Design review of a minibinder against Cytochrome B

The target is Cytochrome B from Halobacteria, or possibly one domain of it: MSDSDKYPADSGRRRFVKGVVGGATLAGVGTTGAAAINSATSSTGTGGGPTQAYAIENTAGPAPRGMPQIPIEIDDEGYIRGVWPEVQTVTQNGVEVDLALTEDYQGTGVTYSQDWFQYCGVQTYEGLNPTYESDNYFRSDSGGYDWQSETYSSGDRLNVNDFDEYETWGNGIGRAGIGMPATGTWRSEGAENTMPIQVLRSTRIEEAAQDNEWLAASTDQGVIAWLNKCTHFCCVPGYKQAASSATFGGENGVYCQCHQSVYDPFSIVQTLFTALPRPSE

The starting minibinder is: DDDFQPETEEEKEQYKAVLKSFKEHLKMYIEYEEFFKGNLEDLGFSKKQIKKMLKLGKEYVKSGGDIKILKKLAKLYVKYHKEVLPEVRKKYKR

Predicted complex (target, then binder):
Amino acid sequence: MSDSDKYPADSGRRRFVKGVVGGATLAGVGTTGAAAINSATSSTGTGGGPTQAYAIENTAGPAPRGMPQIPIEIDDEGYIRGVWPEVQTVTQNGVEVDLALTEDYQGTGVTYSQDWFQYCGVQTYEGLNPTYESDNYFRSDSGGYDWQSETYSSGDRLNVNDFDEYETWGNGIGRAGIGMPATGTWRSEGAENTMPIQVLRSTRIEEAAQDNEWLAASTDQGVIAWLNKCTHFCCVPGYKQAASSATFGGENGVYCQCHQSVYDPFSIVQTLFTALPRPSE
Amino acid sequence: DDDFQPETEEEKEQYKAVLKSFKEHLKMYIEYEEFFKGNLEDLGFSKKQIKKMLKLGKEYVKSGGDIKILKKLAKLYVKYHKEVLPEVRKKYKR
């Protein structure tokens, strides 16, 4: 934690870069080896450095980029989990180090790595350790939506079949029927710090996945997920949660209460950033 | 600064969110002081406002996490943000 941690200190420059990268349609970029190279060439396997990730797009406010998507899969009982990248053990300078990296996610050409999630202190969370013991299911938290509290106890696995009102749900905020959300945690059982996530089931995602290779591989049954940490000030935002979201144009997206950043969960874009390395042990 | 209290629904929502973020990350922000200062400058906080917030943040860390200092800091943050919000909205086109 010394003066050598320059990546987070350049936030002002990254804010202006977001305007160049944001707003693009989804384009599969299967040749980004930078995250893989950084993870594999780090002296301690802690990752970090230049990273390209798919994210839900920041469309308003001071956030410098979108929030990174978590590819999901749904088991044959309907339970939803986030796919963790492939854990690899490599030898660096005679020391075995672990990293989580899938070089070509399901044939899409997308390099998917733990670096996607290494921002806002999350790089220090137990769940970011490549070998953290987890079944990877998304689990309901205690601070979610009314429907969620009526359906789940804290820590219960989220199930796609419980999102049965996704065509009508709206929480009285903005346009109803564009998606049904849950909040939860990922890779956090028994952990001191929890990884906040949001899951959304939507016909818009289901339709988009039919015409988009990355969404087809990373979503299922209209279910999309992201790491729910605002890229500006690390607050936990929410889809159709805050009453004041409409004042700032956030009523049909993900709204962050801290500085009124807005994200569009129906616009999935590539983003560039400098990931923070995990702490050395 | 006086005893600012969040009054509107928006201010209360912001206060709760900022308080939570500071509780989780303020130690990191103080360790990376230039990053934290840069964020506040980008929001349009004055040098005087930033200096006061950094002082309180350092007091919080020295105290080992005194929640009273954290609450004071979060309220001050909401107050300062309210003062600069019109310019922030113009800058980021909402």
């Amino acid at each position: 934690m010394s003066d050598s941690d320059k990546y987070p200190a350049d936030s002002g420059r990254r804010r202006f870069v977001k305007g160049v990268v944001g707003g693009a349609t989804l384009a599969g970029v299967g040749t980004t080896g930078a995250a893989a190279i950084n993870s594999a060439t780090s002296s301690t396997g802690t990752g970090g450095g230049p990273t390209q990730a798919y994210a839900i797009e920041n469309t308003a406010g001071p956030a410098p980029r979108g929030m990174p998507q978590i590819p999901i899969e749904i088991d044959d009982e309907g339970y939803i989990r986030g796919v963790w990248p492939e854990v690899q053990t490599v030898t660096q300078n005679g020391v075995e180090v672990d990293l989580a990296l899938t070089e070509d996610y399901q044939g899409t050409g997308v390099t998917y790595s733990q670096d996607w999630f290494q921002y806002c202190g999350v790089q220090t969370y137990e769940g970011l350790n490549p070998t953290y013991e987890s079944d990877n299911y998304f689990r309901s938290d205690s601070g979610g939506y009314d429907w969620q509290s009526e359906t789940y106890s804290s820590g219960d696995r989220l199930n796609v079949n419980d999102f049965d009102e996704y065509e009508t749900w709206g929480n009285g905020i903005g346009r109803a029927g564009i998606g049904m959300p849950a909040t939860g945690t990922w890779r956090s059982e028994g952990a001191e710090n929890t990884m906040p996530i949001q899951v959304l089931r939507s016909t818009r995602i289901e339709e988009a996945a039919q015409d988009n290779e990355w969404l087809a591989a990373s979503t299922d049954q209209g279910v999309i997920a992201w790491l729910n940490k605002c890229t500006h000030f690390c607050c936990v935002p929410g889809y159709k949660q805050a009453a004041s979201s409409a004042t700032f144009g956030g009523e049909n997206g993900v709204y962050c209460q801290c500085h009124q950043s807005v994200y569009d969960p129906f616009s999935i874009v590539q983003t560039l950033f400098t990931a923070l390395p995990r702490p050395s042990e | 600064d006086d005893d600012f209290q969040p009054e509107t629904e928006e201010e209360k929502e912001q206060y709760k969110a900022v308080l939570k973020s500071f509780k989780e990350h303020l130690k990191m922000y103080i360790e990376y002081e230039e990053f934290f200062k840069g964020n506040l400058e980008d929001l349009g906080f004055s040098k005087k406002q930033i200096k006061k917030m950094l002082k309180l943040g350092k007091e919080y860390v020295k105290s080992g996490g005194d929640i009273k200092i954290l609450k004071k800091l979060a309220k001050l943050y909401v107050k300062y943000h309210k003062e600069v919000l019109p310019e922030v909205r113009k800058k980021y086109k909402r």

Every structure and binding outcome here is predicted, and none has been measured.

Round 1 applies Q14L+M28Y to the starting design, the initial template, and is predicted to be highly detrimental to binding. Both positions lie in the binder's helix 1. Q14 rests against target C258 and hydrogen-bonds to its backbone, while M28 only grazes target C120 and G121. The variant cannot be placed reliably on the target. Leucine cannot make a side-chain hydrogen bond and tyrosine may be too bulky, so either edit could be responsible.

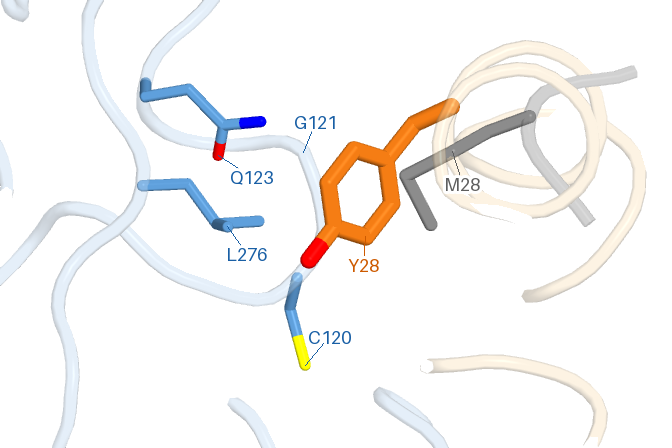
M28Y near target C120 and G121, with the old side chain gray, the new one orange and target residues blue. In every panel, a dashed line is a polar contact in that particular model; only those that persist from model to model count as bonds in the text.

In round 2, the D42M+L43V variant is predicted to engage the target about as strongly as the template, which stays. In helix 2, D42 has no steady partner, whereas M42 brushes target P62 and H232. Shortening L43 to valine keeps target H259 but gives up packing on H232. The pose shifts, and binder E13 leaves target Q257, apparently at little net cost.

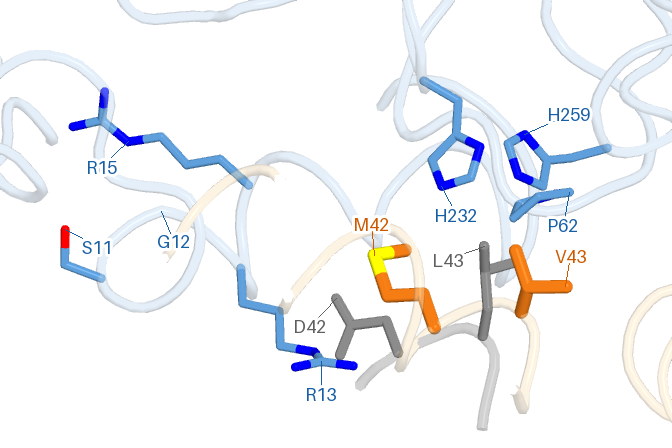
D42M+L43V with target P62, H232 and H259.

Round 3 tries E10L+V88L, which is predicted to stabilize the complex. In helix 1, L10 lies against target S244 and F248 as the glutamate does, and position 88 in helix 4 has no steady contact before or after. As the binder repositions, its R89 gains a hydrogen bond to the backbone of target T247 and its H81 leaves target H259. Leucine plausibly suits the aromatic F248 better than a charged group does, though V88L may contribute. This variant becomes the template.

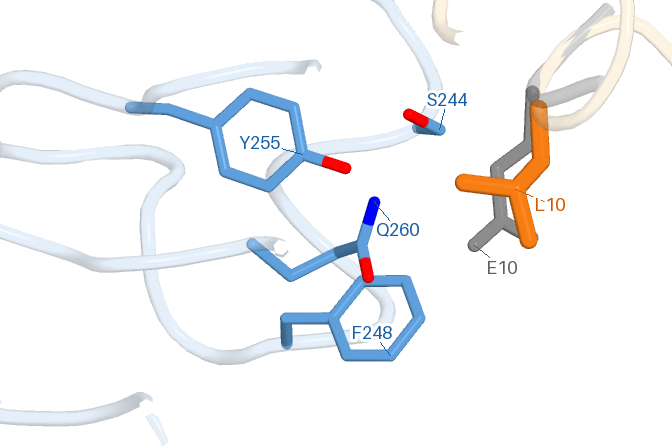
E10L beside target S244, F248 and Q260, with the old binder laid onto the new pose.

Applied in round 4, Y92S is predicted to be very damaging to binding. Y92, in helix 4, lies across G61 and P62 of a target loop, and with serine there the binder finds no convincing placement. This single edit suggests that the broad ring, well suited to glycine and proline surfaces, is an important anchor.

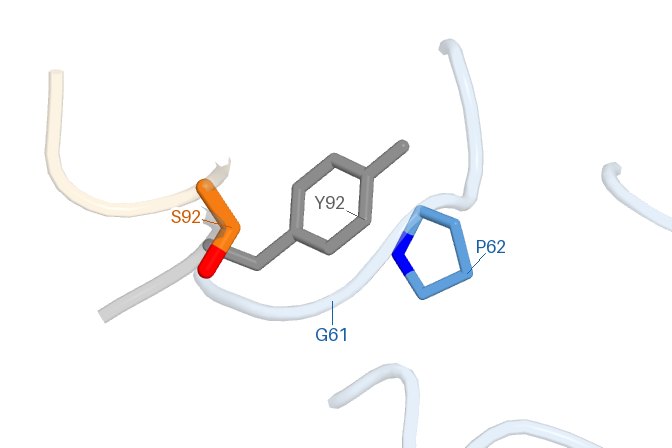
Y92S beside target G61 and P62, with the variant laid onto the template's pose.

The E13L+F22H variant of round 5 is expected to bind far less strongly than the template. In helix 1, E13 packs against target A242 and Q257 and hydrogen-bonds to S244 and the A243 backbone, while binder F22 skims target F233. No dependable pose emerges. Losing the glutamate's hydrogen bonds is a likely cause, but a more polar ring at position 22 could also matter.

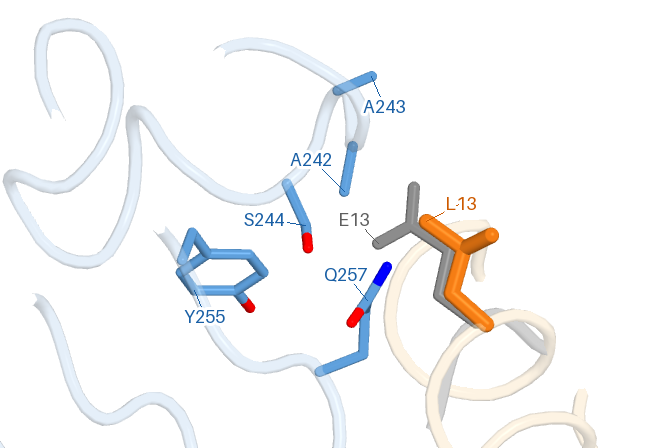
E13L near target A242, A243 and S244, with the variant laid onto the template's pose.

In round 6, the predicted outcome of H25N is a more stable complex. H25, in helix 1, hydrogen-bonds to target K229 and leans on C234. Asparagine keeps the K229 bond and replaces the packing with a hydrogen bond to the C234 backbone. In the shifted pose, binder M28 settles onto target C120, while binder E24 loses its salt bridge to K229. The smaller amide seems to fit this loop well enough to outweigh that loss, and H25N joins the template.

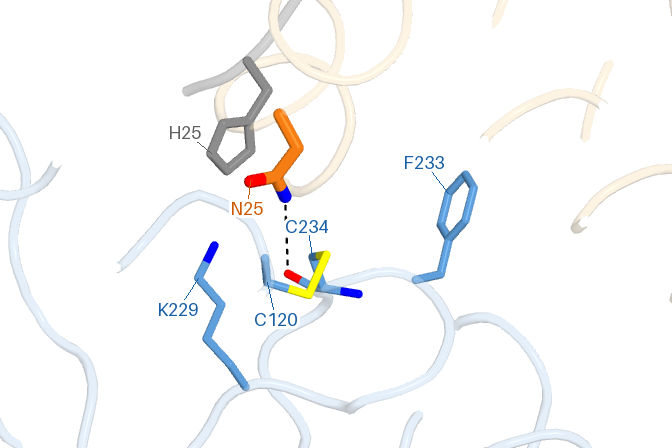
H25N with target C120, K229, F233 and C234.

Round 7 applies L10E+K37E, predicted to be strongly detrimental. The restored glutamate still touches target S244 and F248 but lacks the leucine's contact with target Q260, which now hydrogen-bonds to binder H81. Position 37, in helix 2, has no steady partner either way. The result agrees with round 3 in favoring leucine at position 10, although the charge reversal at 37 may carry its own cost.

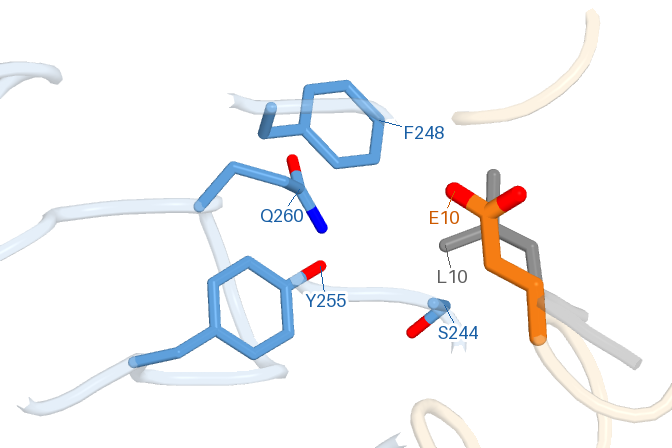
L10E with target S244, F248 and Q260.

In round 8, the K91L variant is modelled as engaging the target much less strongly than the template. K91, in helix 4, makes no lasting contact. The leucine just reaches target R14, and binder A17 loses its packing against target Q257. These small changes do not explain so large a drop.

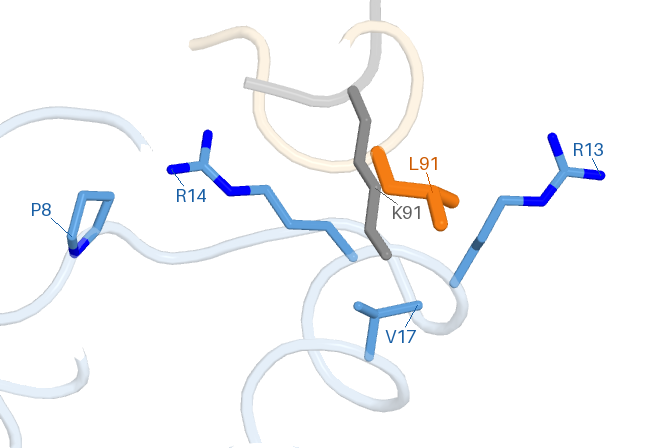
K91L near target R13, R14 and V17.

Round 9 tries F22I+K91D, which is predicted to destabilize the complex. Binder F22 packs against target F233 in this template, and isoleucine hardly reaches it, while D91 brushes target S11 and F16. The pose moves, bringing binder S21 against F233 and giving binder N39 a hydrogen bond to the backbone of target H232. The lost aromatic packing, the lost lysine or both may outweigh those gains.

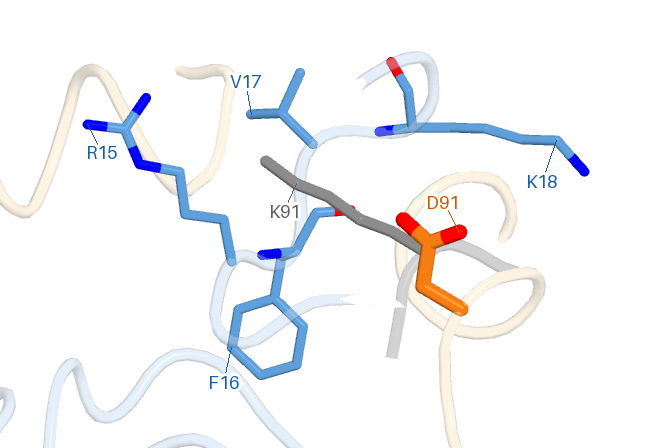
K91D near target R15 and F16, with the old binder laid onto the new pose.

Applied in round 10, N25H+F35I is predicted to be detrimental to binding. Histidine keeps the bond to target K229, packs against K229 and C234, and bonds to the backbone of target C120 instead of C234. In helix 2, position 35 trades target V21 for target I37. With the shift, binder E24 regains its salt bridge and binder A17 leaves target Q257. As in round 6, the asparagine's backbone bond appears worth more than the salt bridge, though F35I confounds the comparison.

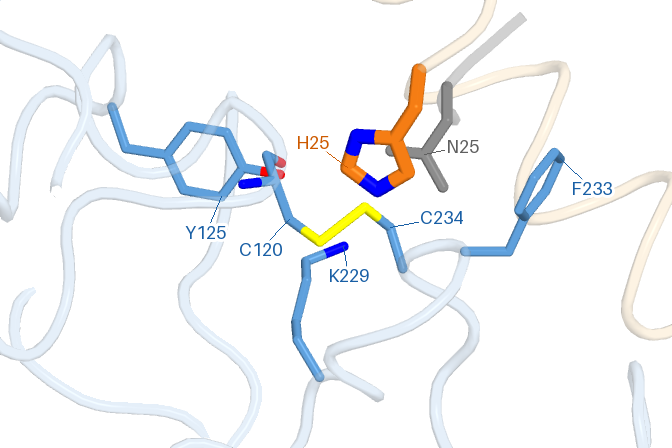
N25H with target C120, K229 and C234.

The E34K+F36W variant of round 11 is predicted to engage the target more strongly than the template. Both edits are in helix 2, where position 34 has no steady target contact as either residue. W36 packs against target F233, as F36 does, in a shifted pose. The larger ring may cover F233 more fully, but the charge change at 34 could also help. Both edits enter the template.

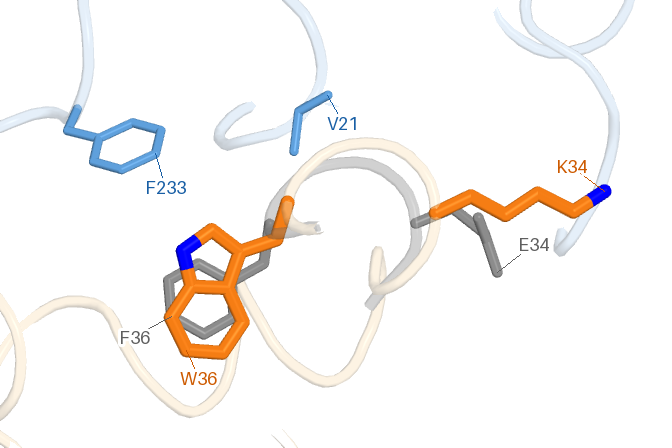
E34K+F36W with target V21 and F233.

In round 12, the computed outcome of Y29F+Y77R is a severely destabilized complex. Y29 in helix 1 and Y77 in helix 4 both press on target F233. Y29 also hydrogen-bonds to the F233 backbone, and Y77 both packs against and hydrogen-bonds to target H259. The variant has no trustworthy pose. One edit removes a hydroxyl and the other swaps a ring for a flexible cation, so either could disrupt this aromatic cluster.

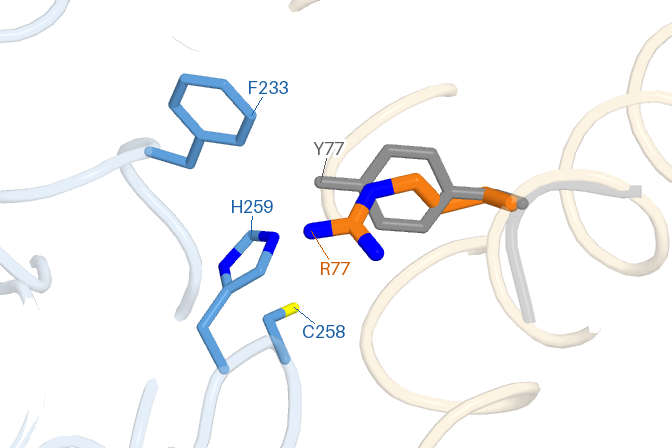
Y77R near target F233 and H259, with the variant laid onto the template's pose.

Round 13 applies L43H, predicted to be highly detrimental. L43 rests on target H259, and histidine touches both H259 and target H232 as the pose shifts. Since valine is tolerated here alongside D42M, the position seems to prefer an aliphatic side chain. A polar ring may sit poorly against the two target histidines without a compensating hydrogen bond.

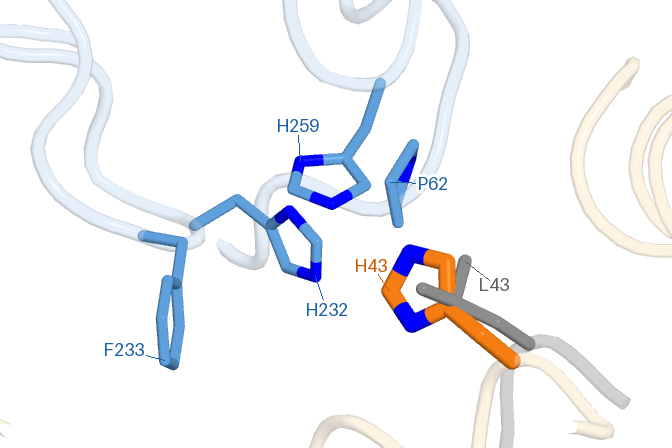
L43H with target H232, F233 and H259.

In round 14, the A17V variant is expected to bind less strongly than the template. A17, in helix 1, touches target Q257, and valine adds target C235 and C258. However, the binder moves, its L10 leaves target Q260, and its S21 loses the hydrogen bond to the backbone of target F233. The branched side chain probably wedges the helix out of a close fit.

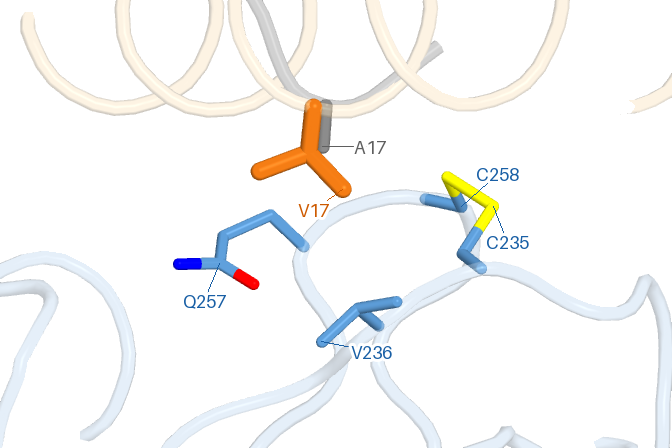
A17V with target C235, Q257 and C258.

Round 15 tries S21I, which is predicted to destabilize the complex greatly. S21, in helix 1, bonds to the backbone of target F233 and touches C235. Isoleucine packs against target C234 and C235 but has no hydroxyl for that bond. The pose shifts, and although binder E13 gains target Q257, binder L10, A17 and V18 lose target Q260, Q257 and C258, respectively. Extra bulk on this face again appears to displace the helix.

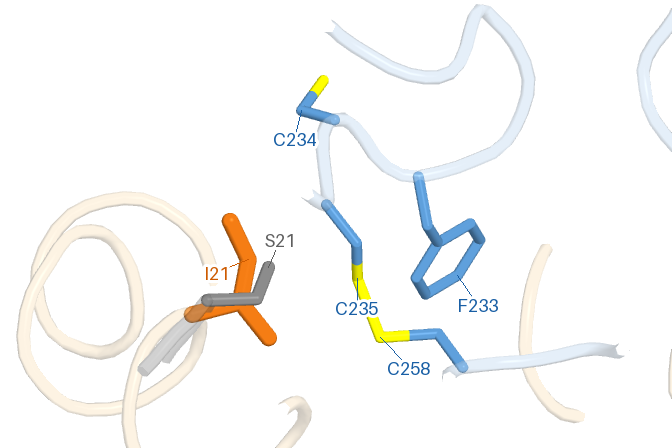
S21I with target F233, C234 and C235.

Applied in round 16, F35M+L40G is predicted to be roughly neutral for binding. F35 lies against target G33, whereas methionine finds no steady partner, and position 40, also in helix 2, has none before or after. The pose shifts, but neither original side chain appears essential. The template is unchanged.

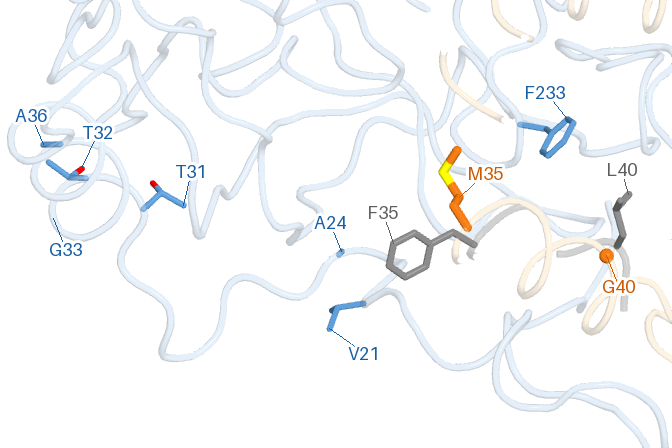
F35M+L40G near target T32, G33 and F233.

The best design is the template from round 11, carrying E10L+H25N+E34K+F36W+V88L and predicted to bind far better than the start: DDDFQPETELEKEQYKAVLKSFKENLKMYIEYEKFWKGNLEDLGFSKKQIKKMLKLGKEYVKSGGDIKILKKLAKLYVKYHKEVLPELRKKYKR

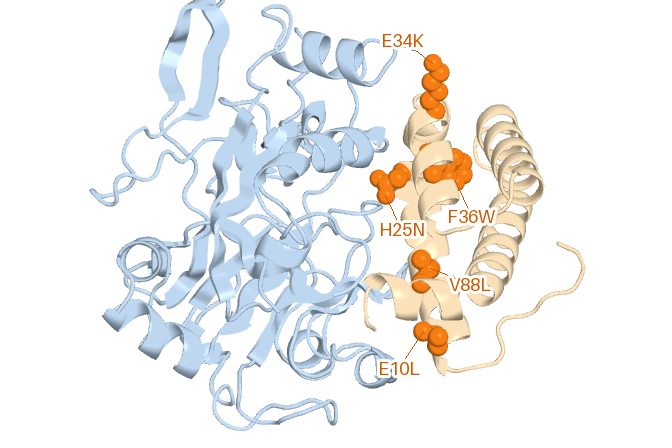
The final complex, with the target pale blue, the binder pale orange and side chains that differ from the start as orange spheres.

The predictions favor a binder that surrounds target F233 and H259 with aromatic side chains, here Y29, W36 and Y77, supported by an aliphatic residue at 43. Along helix 1 they favor polar groups that bond to the target's backbone: binder E13 to A243 and S244, Q14 to C258, S21 to F233, and N25 to C234. Binder position 17 is best kept small. Target F248 is covered by binder L10, L85 and R89, and target G61 and P62 by the ring of binder Y92. Single edits support the choices at 17, 21, 25, 43 and 92, while the others rest on paired edits or modelled contacts alone.

The predictions disfavor branched bulk at binder positions 17 and 21, histidine at 43, serine at 92 and, for unclear reasons, replacing K91. Positions 35, 40 and 42 look more tolerant. On this surface, added packing is not expected to repay the loss of a well-placed backbone hydrogen bond.